# Designing a minibinder for Virulence factor domain-containing protein

Target sequence: MINIKIMYWKEIPVQILVEDSCIKRSVELDQRFQQAVDSIAMFDGSMGTDAYLDGWQWIESKSNMTLEIAIDKLTKYYNEGVPDNFVSNIRDQIKNGSRNESPGSIEKWINHDKPI

Starting binder sequence: PNLRFKAKPYFEGDRLKIRFKVTDPDNPAIRVVVDAEYLPSGTWDVAILYRKEGRIKLAPYRLPGPADAAEGDPDEAAARLEPELREILEELL

Folding the sequences together gives this model.
């Protein structure tokens, strides 16, 4: 049994932390996710305000996968599964008032089942 | 650095957690989040999210805590942890 923590800024995943009783390992998702945080924070007015800091959130779950398998499956899920245009999609949602800032909201754009 | 801490302690079940928001009024680029959890072992499990050289970085720490932190005033627990976080941040930033 391992603990899995995914770090989001609002709806944007950026980092995966996996731990068992002995070790912790963390992996950054592709740089396009950090770039998305900066881009969306500038666009929605969060940058330089308290809203930017309030946006960071860990989402925790448990799994029977090994640390190595969990990291591999989750990084592939996000890095390969999130559409290239997801930043534009978020901007469109902000403009039309339909944005869901909650972690998990962009995962409906991924055509594969979440491994956890 | 002129670091300003704002602590928000809370409980998740029986577990004491604290989120610190850390800023510097003289340097707007410093905007840090620290998440701390008081463990049954009497230690703090700490994660620091900060920006350095244009990248968001995660720095984990395990810090000693007082035996009674979960039973005492959460605001006092935060105040006792703050000086050690300040020392760490002054080195990281």
């Amino acid at each position: 049994m391992i603990n899995i923590k995914i770090m989001y800024w609002k709806e944007i995943p950026v980092q995966i932390l996996v731990e068992d009783s002995c070790i912790k390992r963390s992996v950054e998702l592709d740089q396009r996710f950090q770039q998305a945080v900066d881009s969306i924070a500038m666009f929605d007015g969060s940058m330089g305000t308290d809203a930017y800091l309030d946006g960071w959130q860990w989402i925790e779950s448990k799994s029977n996968m090994t640390l190595e398998i969990a990291i591999d499956k989750l990084t592939k899920y996000y890095n390969e599964g999130v559409p290239d245009n997801f930043v534009s999609n978020i901007r469109d949602q902000i403009k039309n008032g339909s944005r869901n800032e909650s972690p998990g909201s962009i995962e409906k754009w991924i055509n594969h089942d979440k491994p956890i | 650095p002129n670091l300003r801490f704002k602590a928000k302690p809370y409980f998740e079940g029986d577990r004491l957690k604290i989120r610190f928001k850390v800023t510097d009024p003289d340097n707007p680029a410093i905007r840090v989040v620290v998440d701390a959890e008081y463990l049954p072992s009497g230690t703090w499990d700490v994660a620091i999210l900060y920006r350095k050289e244009g990248r968001i970085k995660l720095a984990p720490y395990r810090l000693p805590g007082p035996a009674d932190a979960a039973e005492g005033d959460p605001d006092e627990a935060a105040a006792r942890l703050e000086p050690e976080l300040r020392e760490i941040l002054e080195e990281l930033l």

All structures and binding effects here are computed, not measured, and may be mistaken.

## The binder's sheet and the target's helices

Round 1. What does alanine in place of the binder's Gly42 do?

Result: Predicted binding is essentially unchanged. Neither residue makes a lasting target contact from this spot on the fourth strand. The starting sequence remains the working design.

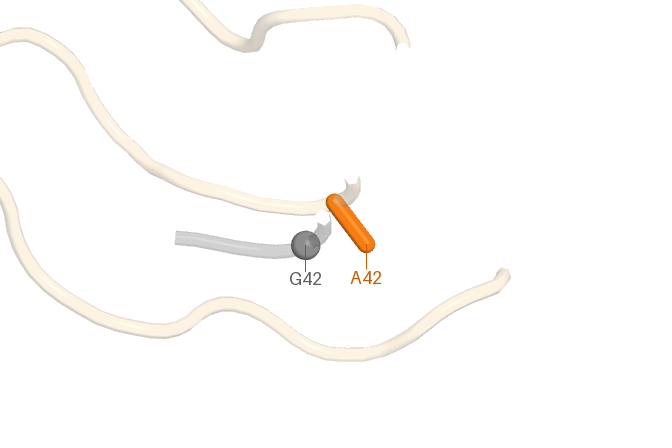
Alanine in place of Gly42, with no target residue near enough to draw; close-ups show old side chains gray, new ones orange and target residues blue. These views use one predicted model apiece and draw its polar contacts as dashes; the discussion ignores those that don't recur across predictions.

Round 2. What about asparagine in place of the binder's Arg31, with tryptophan in place of Ile56?

Result: The pair ranks better and enters the working design. Asn31 still touches the target's Leu53 but gives up arginine's contacts with Gly48 and Thr49. The binder's new Trp56 keeps a backbone hydrogen bond to the target's Gln34, packs against its Tyr52, Leu53 and Trp56, and hydrogen-bonds to Tyr52. A broad ring plausibly suits this aromatic patch, though this round cannot separate the replacements.

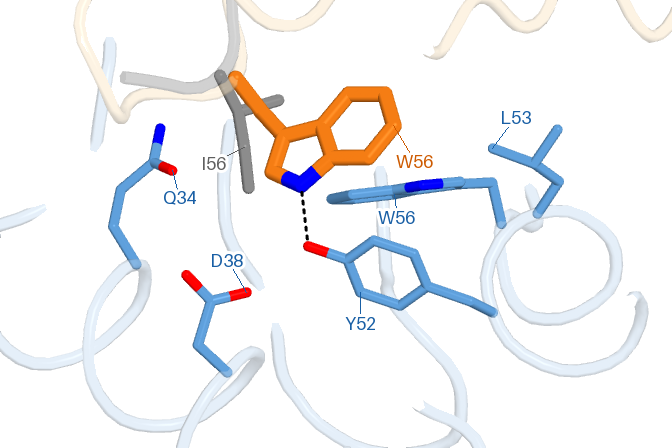
Tryptophan in place of Ile56, with target Gln34, Asp38, Tyr52, Leu53 and Trp56.

Round 3. How does the binder fare with aspartate in place of Arg15 and valine in place of Lys21?

Result: Computed binding goes down, and neither is kept. On the second strand, Arg15 only grazes the target's Glu60, and aspartate makes no stable contact. Val21 retains packing on the target's Leu53 but cannot form lysine's salt bridge to Asp54. That loss may matter, even though the binder's Lys8 takes up a bridge to Asp54.

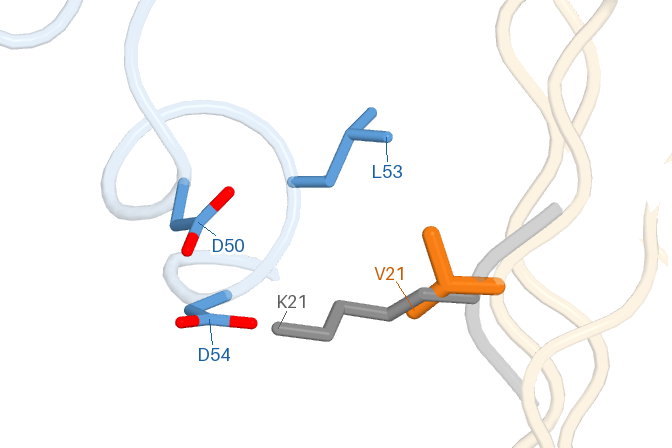
Valine in place of Lys21, with target Asp50, Leu53 and Asp54.

## Charged positions and their neighbors

Round 4. What follows from phenylalanine in place of the binder's Asp45 and methionine in place of Arg51?

Result: The predicted loss is large, so both are dropped. In the working design, Asp45 forms salt bridges with the target's Lys5 and Lys24, while Arg51 bridges to Asp38 and hydrogen-bonds to Tyr52. Nonpolar side chains cannot supply these fourth-strand links, a likely explanation. The variant has no reliable modelled placement, so its contacts are unknown.

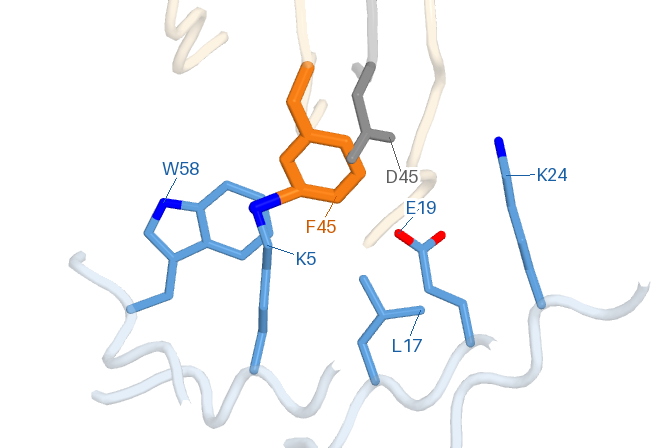
Phenylalanine in place of Asp45, with target Lys5, Leu17, Glu19, Lys24 and Trp58.

Round 5. Does it matter if the binder has glutamate in place of Thr23 and arginine in place of Tyr61?

Result: The ranking hardly moves, and the working design stands. Thr23 only brushes the target's Leu53, and glutamate has no steady partner. Either residue at 61 scarcely reaches the target's Lys24. Both positions seem too peripheral for these charges to count.

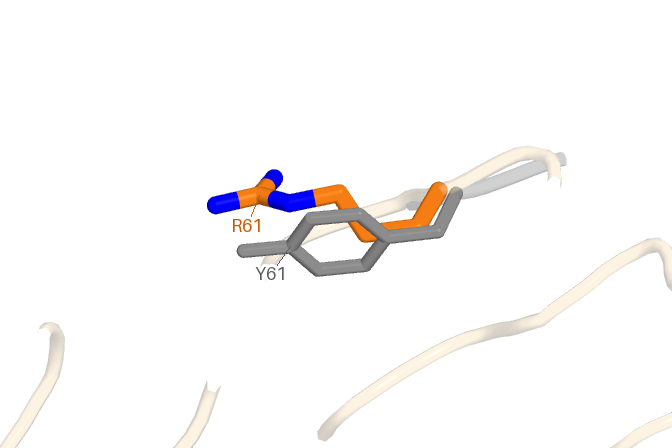
Arginine in place of Tyr61, with no target residue near enough to draw.

Round 6. What is the effect of aspartate in place of the binder's Arg19?

Result: Predicted affinity is much lower, and arginine stays. From the second strand, Arg19 lies against the target's Trp56 and hydrogen-bonds to its backbone. Aspartate does neither. It is probably too short, and its carboxylate cannot donate a hydrogen bond as arginine does.

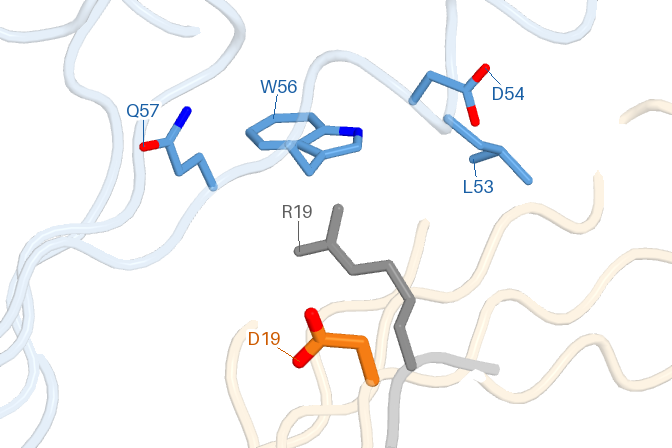
Aspartate in place of Arg19, with target Leu53, Asp54, Trp56 and Gln57.

Round 7. How about isoleucine in place of the binder's Val32 and serine in place of Glu37?

Result: This is a poorer predicted binder and is set aside. Either residue at 32, on the third strand, only grazes the target's Leu53. Serine removes a negative charge near the target's Glu60, which would ordinarily help. The binder's Leu58 loses contact with the target's Leu17, but the contacts offer no clear explanation.

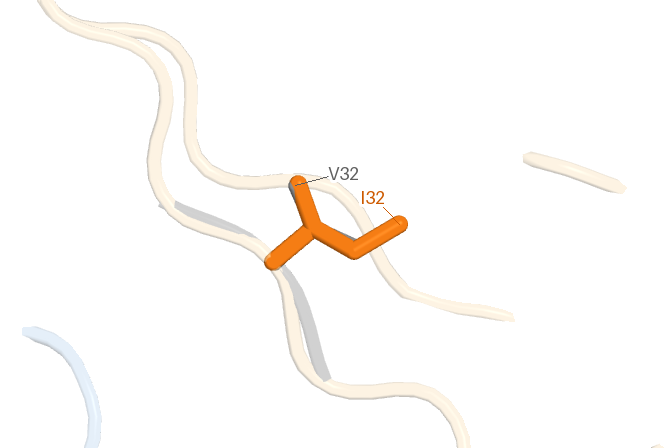
Isoleucine in place of Val32, with no target residue near enough to draw.

## Facing the target's strands

Round 8. What happens with phenylalanine in place of the binder's Asp35 and tryptophan in place of Glu37?

Result: Computed binding stays about level, and neither is adopted. Phe35 gives up aspartate's hydrogen bond to the target's Trp58 and packs along Trp56, Gln57 and Trp58. The binder's Trp37 rests on the target's Lys5 and Trp58. Meanwhile, the binder's Leu58 and Pro60 lose contact with the target's Leu17, so gains and losses may cancel.

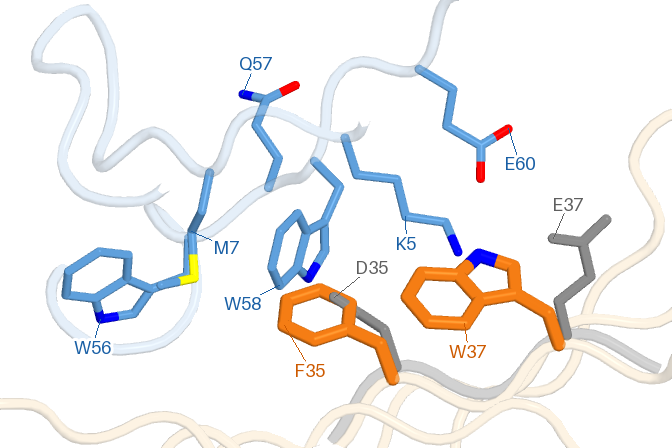
Phenylalanine in place of Asp35 and tryptophan in place of Glu37, with target Lys5, Met7, Trp56, Gln57, Trp58 and Glu60.

Round 9. And lysine in place of the binder's Pro60?

Result: It ranks about the same, so proline remains. On the fifth strand, Pro60 packs against the target's Leu17 and Lys24. Lysine keeps the Leu17 contact but brings positive charge near the target's Lys5 and Lys24, apparently at little net cost.

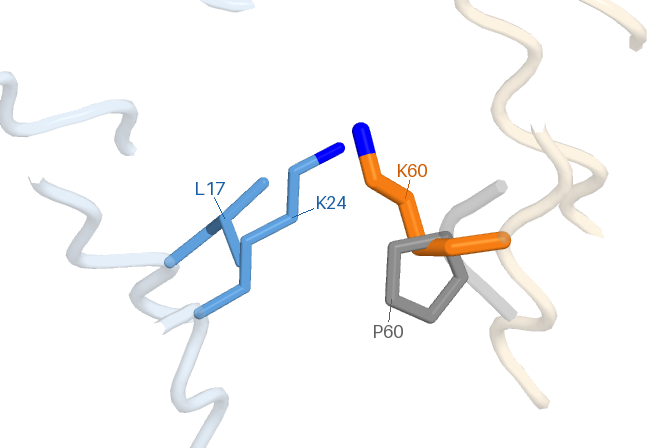
Lysine in place of Pro60, with target Leu17 and Lys24.

Round 10. What comes of arginine in place of the binder's Leu49?

Result: Computed binding goes down sharply, and leucine is retained. Leu49, on the fourth strand, sits against the target's Met7 and Trp56. Arginine keeps those contacts and adds a hydrogen bond to Gln15, but probably pays heavily for putting a charge in this greasy spot. The binder also loses its Lys17 salt bridge to the target's Glu60 and its packing on Leu17.

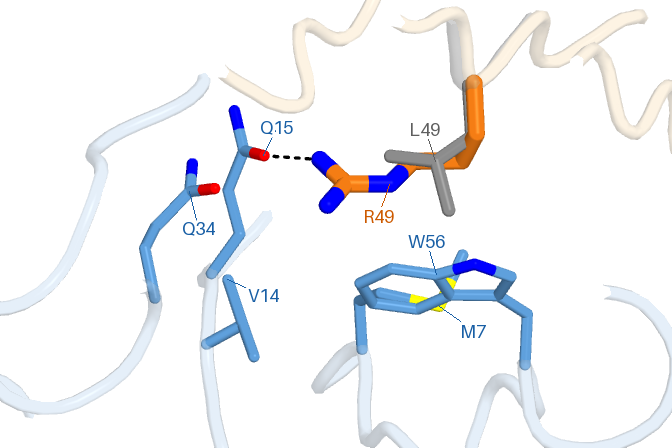
Arginine in place of Leu49, with target Met7, Val14, Gln15, Gln34 and Trp56.

## Around the target's Tyr52 and Leu53

Round 11. How does the binder respond to glutamine in place of Asn31 and serine in place of Ala47?

Result: There is a predicted gain, and both join the working design. On the third strand, the longer Gln31 packs on the target's Tyr52, whereas asparagine touches Leu53. Ser47, like alanine, lies against the target's Trp58. Reaching the tyrosine ring may help, but neither replacement is tested alone.

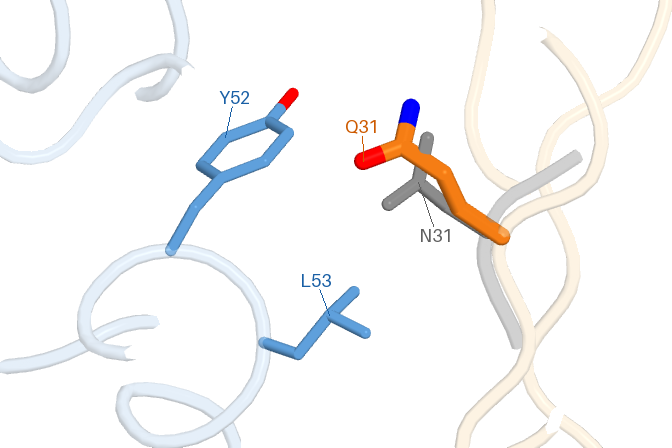
Glutamine in place of Asn31, with target Tyr52 and Leu53.

Round 12. What about serine in place of the binder's Gln31, together with lysine in place of Arg55?

Result: The design ranks worse, and both are discarded. Short Ser31 loses the target's Tyr52 and only skims Leu53. Lys55 preserves the salt bridge to the target's Glu28. The lost packing is the more visible cause, though lysine may contribute.

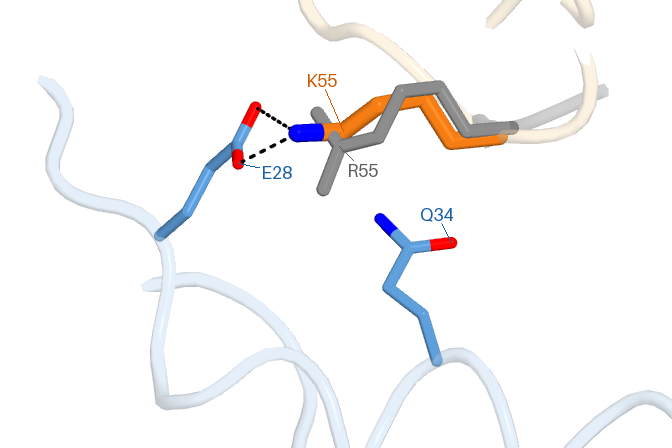
Lysine in place of Arg55, with target Glu28 and Gln34.

Round 13. What does isoleucine in place of the binder's Trp56, restoring the starting residue, do?

Result: Predicted affinity is lower, so tryptophan stays. Isoleucine holds the backbone hydrogen bond to the target's Gln34 and packs on Gln34 and Trp56, but loses Tyr52 and Leu53. This single replacement shows that the predictions prefer tryptophan here, probably for its reach and its hydrogen bond to Tyr52.

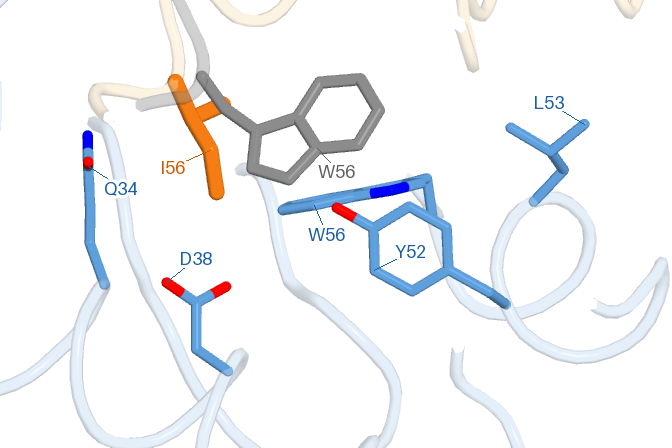
Isoleucine in place of Trp56, with target Gln34, Asp38, Tyr52, Leu53 and Trp56.

Round 14. What follows from tryptophan in place of the binder's Val33 and tyrosine in place of Arg51?

Result: This is a far poorer predicted binder, and neither is kept. No dependable pose emerges. Val33 normally packs on the target's Leu53, where tryptophan may be too bulky, and tyrosine cannot reproduce Arg51's salt bridge to the target's Asp38. Round 4 also removes Arg51, which casts suspicion on that loss without isolating it.

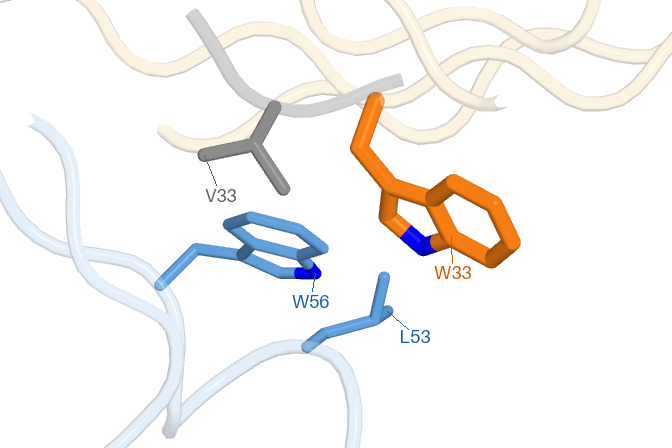
Tryptophan in place of Val33, with target Leu53 and Trp56.

Round 15. How does the binder do with arginine in place of Lys21 and serine in place of Arg55?

Result: The pair brings a predicted loss and is left behind. Arg21 bridges to the target's Asp50 as well as Asp54, but no longer packs on Leu53. Ser55 forfeits the salt bridge to the target's Glu28 and only grazes Gln34. Either loss could outweigh the added bridge.

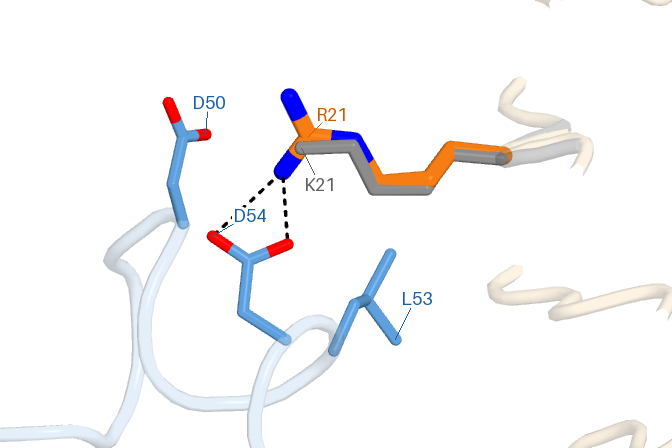
Arginine in place of Lys21, with target Asp50, Leu53 and Asp54.

## The binder's fifth strand

Round 16. What is the effect of leucine in place of the binder's Pro60?

Result: Computed binding goes up, and Leu60 enters the working design. It packs on the target's Leu17 but loses proline's contact with Lys24. Elsewhere, the binder's Ser47 gains a hydrogen bond to the target's Trp58, while Arg62 loses its salt bridge to the target's Glu19. Leucine may fit Leu17 better than proline does, without the charge that lysine brings.

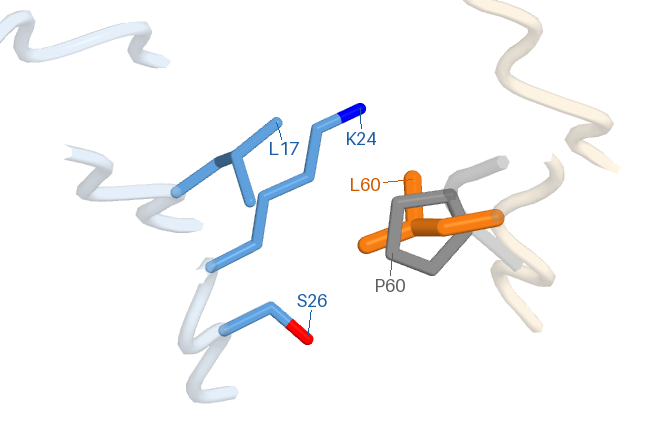
Leucine in place of Pro60, with target Leu17, Lys24 and Ser26.

Round 17. What happens with leucine in place of both the binder's Lys21 and its Trp56?

Result: The design ranks far worse, so both are rejected. Leu21 keeps the target's Leu53 but loses the Asp54 salt bridge. Leu56 packs on the target's Val14, Gln34 and Trp56, no longer reaching Tyr52 or Leu53. These losses echo rounds 3 and 13 and may add together.

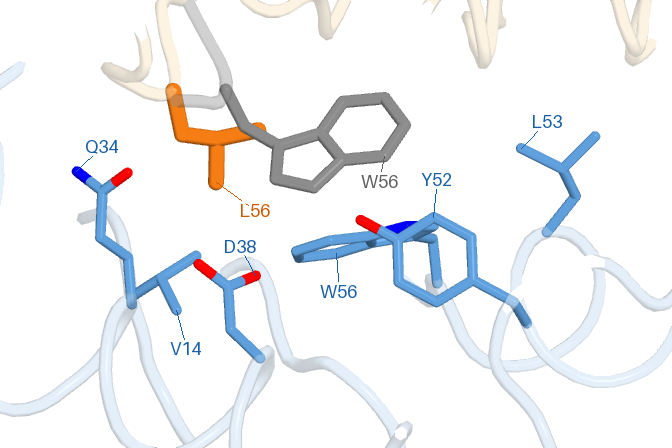
Leucine in place of Trp56, with target Val14, Gln34, Asp38, Tyr52, Leu53 and Trp56.

Round 18. What about tyrosine in place of the binder's Trp56, with glutamate in place of Arg80?

Result: Predicted affinity is much lower, and the working design is unchanged. Tyr56 packs on the target's Gln34, Val37, Tyr52 and Trp56 and hydrogen-bonds to Asp38 and Tyr52, but misses Leu53. The binder's Arg51 also loses its hydrogen bond to Tyr52, so tyrosine may disturb that network. Position 80, in the binder's helix, has no steady target contact either way, though an indirect effect of reversing its charge remains possible.

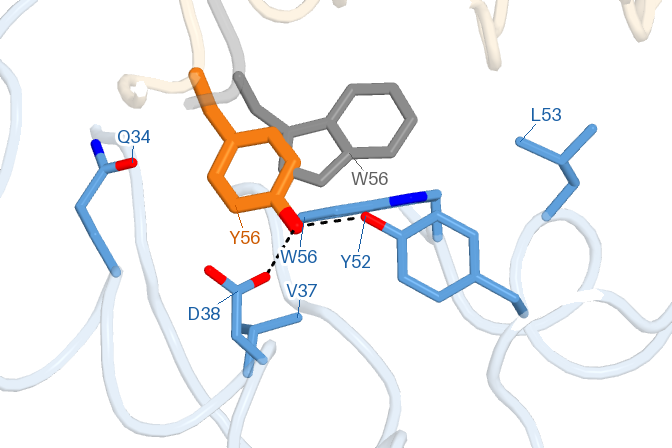
Tyrosine in place of Trp56, with target Gln34, Val37, Asp38, Tyr52, Leu53 and Trp56.

## What this target wants from a binder

The best design is the one from round 16, differing from the start at Gln31, Ser47, Trp56 and Leu60. It ranks far better than the start, and its interface is predicted with confidence.

Final binder sequence: PNLRFKAKPYFEGDRLKIRFKVTDPDNPAIQVVVDAEYLPSGTWDVSILYRKEGRWKLALYRLPGPADAAEGDPDEAAARLEPELREILEELL

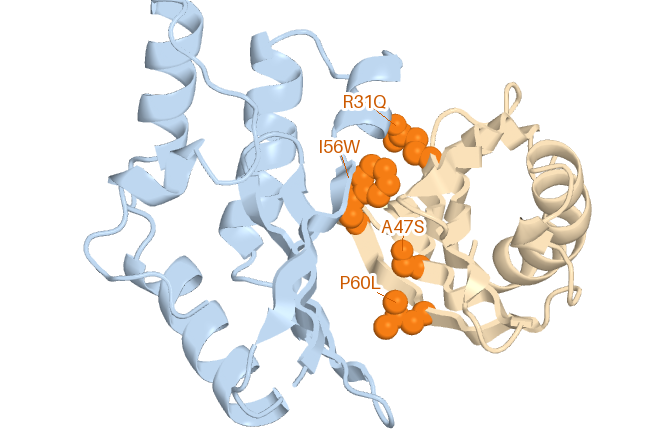
The final complex, with the target pale blue, the binder pale orange and side chains that differ from the start as orange spheres.

The predictions favor tryptophan at binder position 56, against the target's Tyr52, Leu53 and Trp56. They also favor leucine at 49, on the target's Met7 and Trp56, leucine at 60, on its Leu17, and arginine at 19, reaching the backbone of its Trp56. Each preference is backed by a single replacement.

Evidence from paired replacements is less certain. It supports glutamine at 31 by the target's Tyr52, a small residue at 47 by Trp58, and compact valine at 33 by Leu53. It also favors keeping the binder's complementary charges: Lys21 opposite the target's Asp54, Asp45 opposite Lys24, Arg51 opposite Asp38, and Arg55 opposite Glu28.

The predictions argue against arginine at 49, aspartate at 19, smaller side chains at 56, and trading salt bridges for nonpolar bulk. Extra aromatic packing at 35 and 37 brings no net predicted gain, nor do the replacements tried at peripheral positions 23, 42 and 61.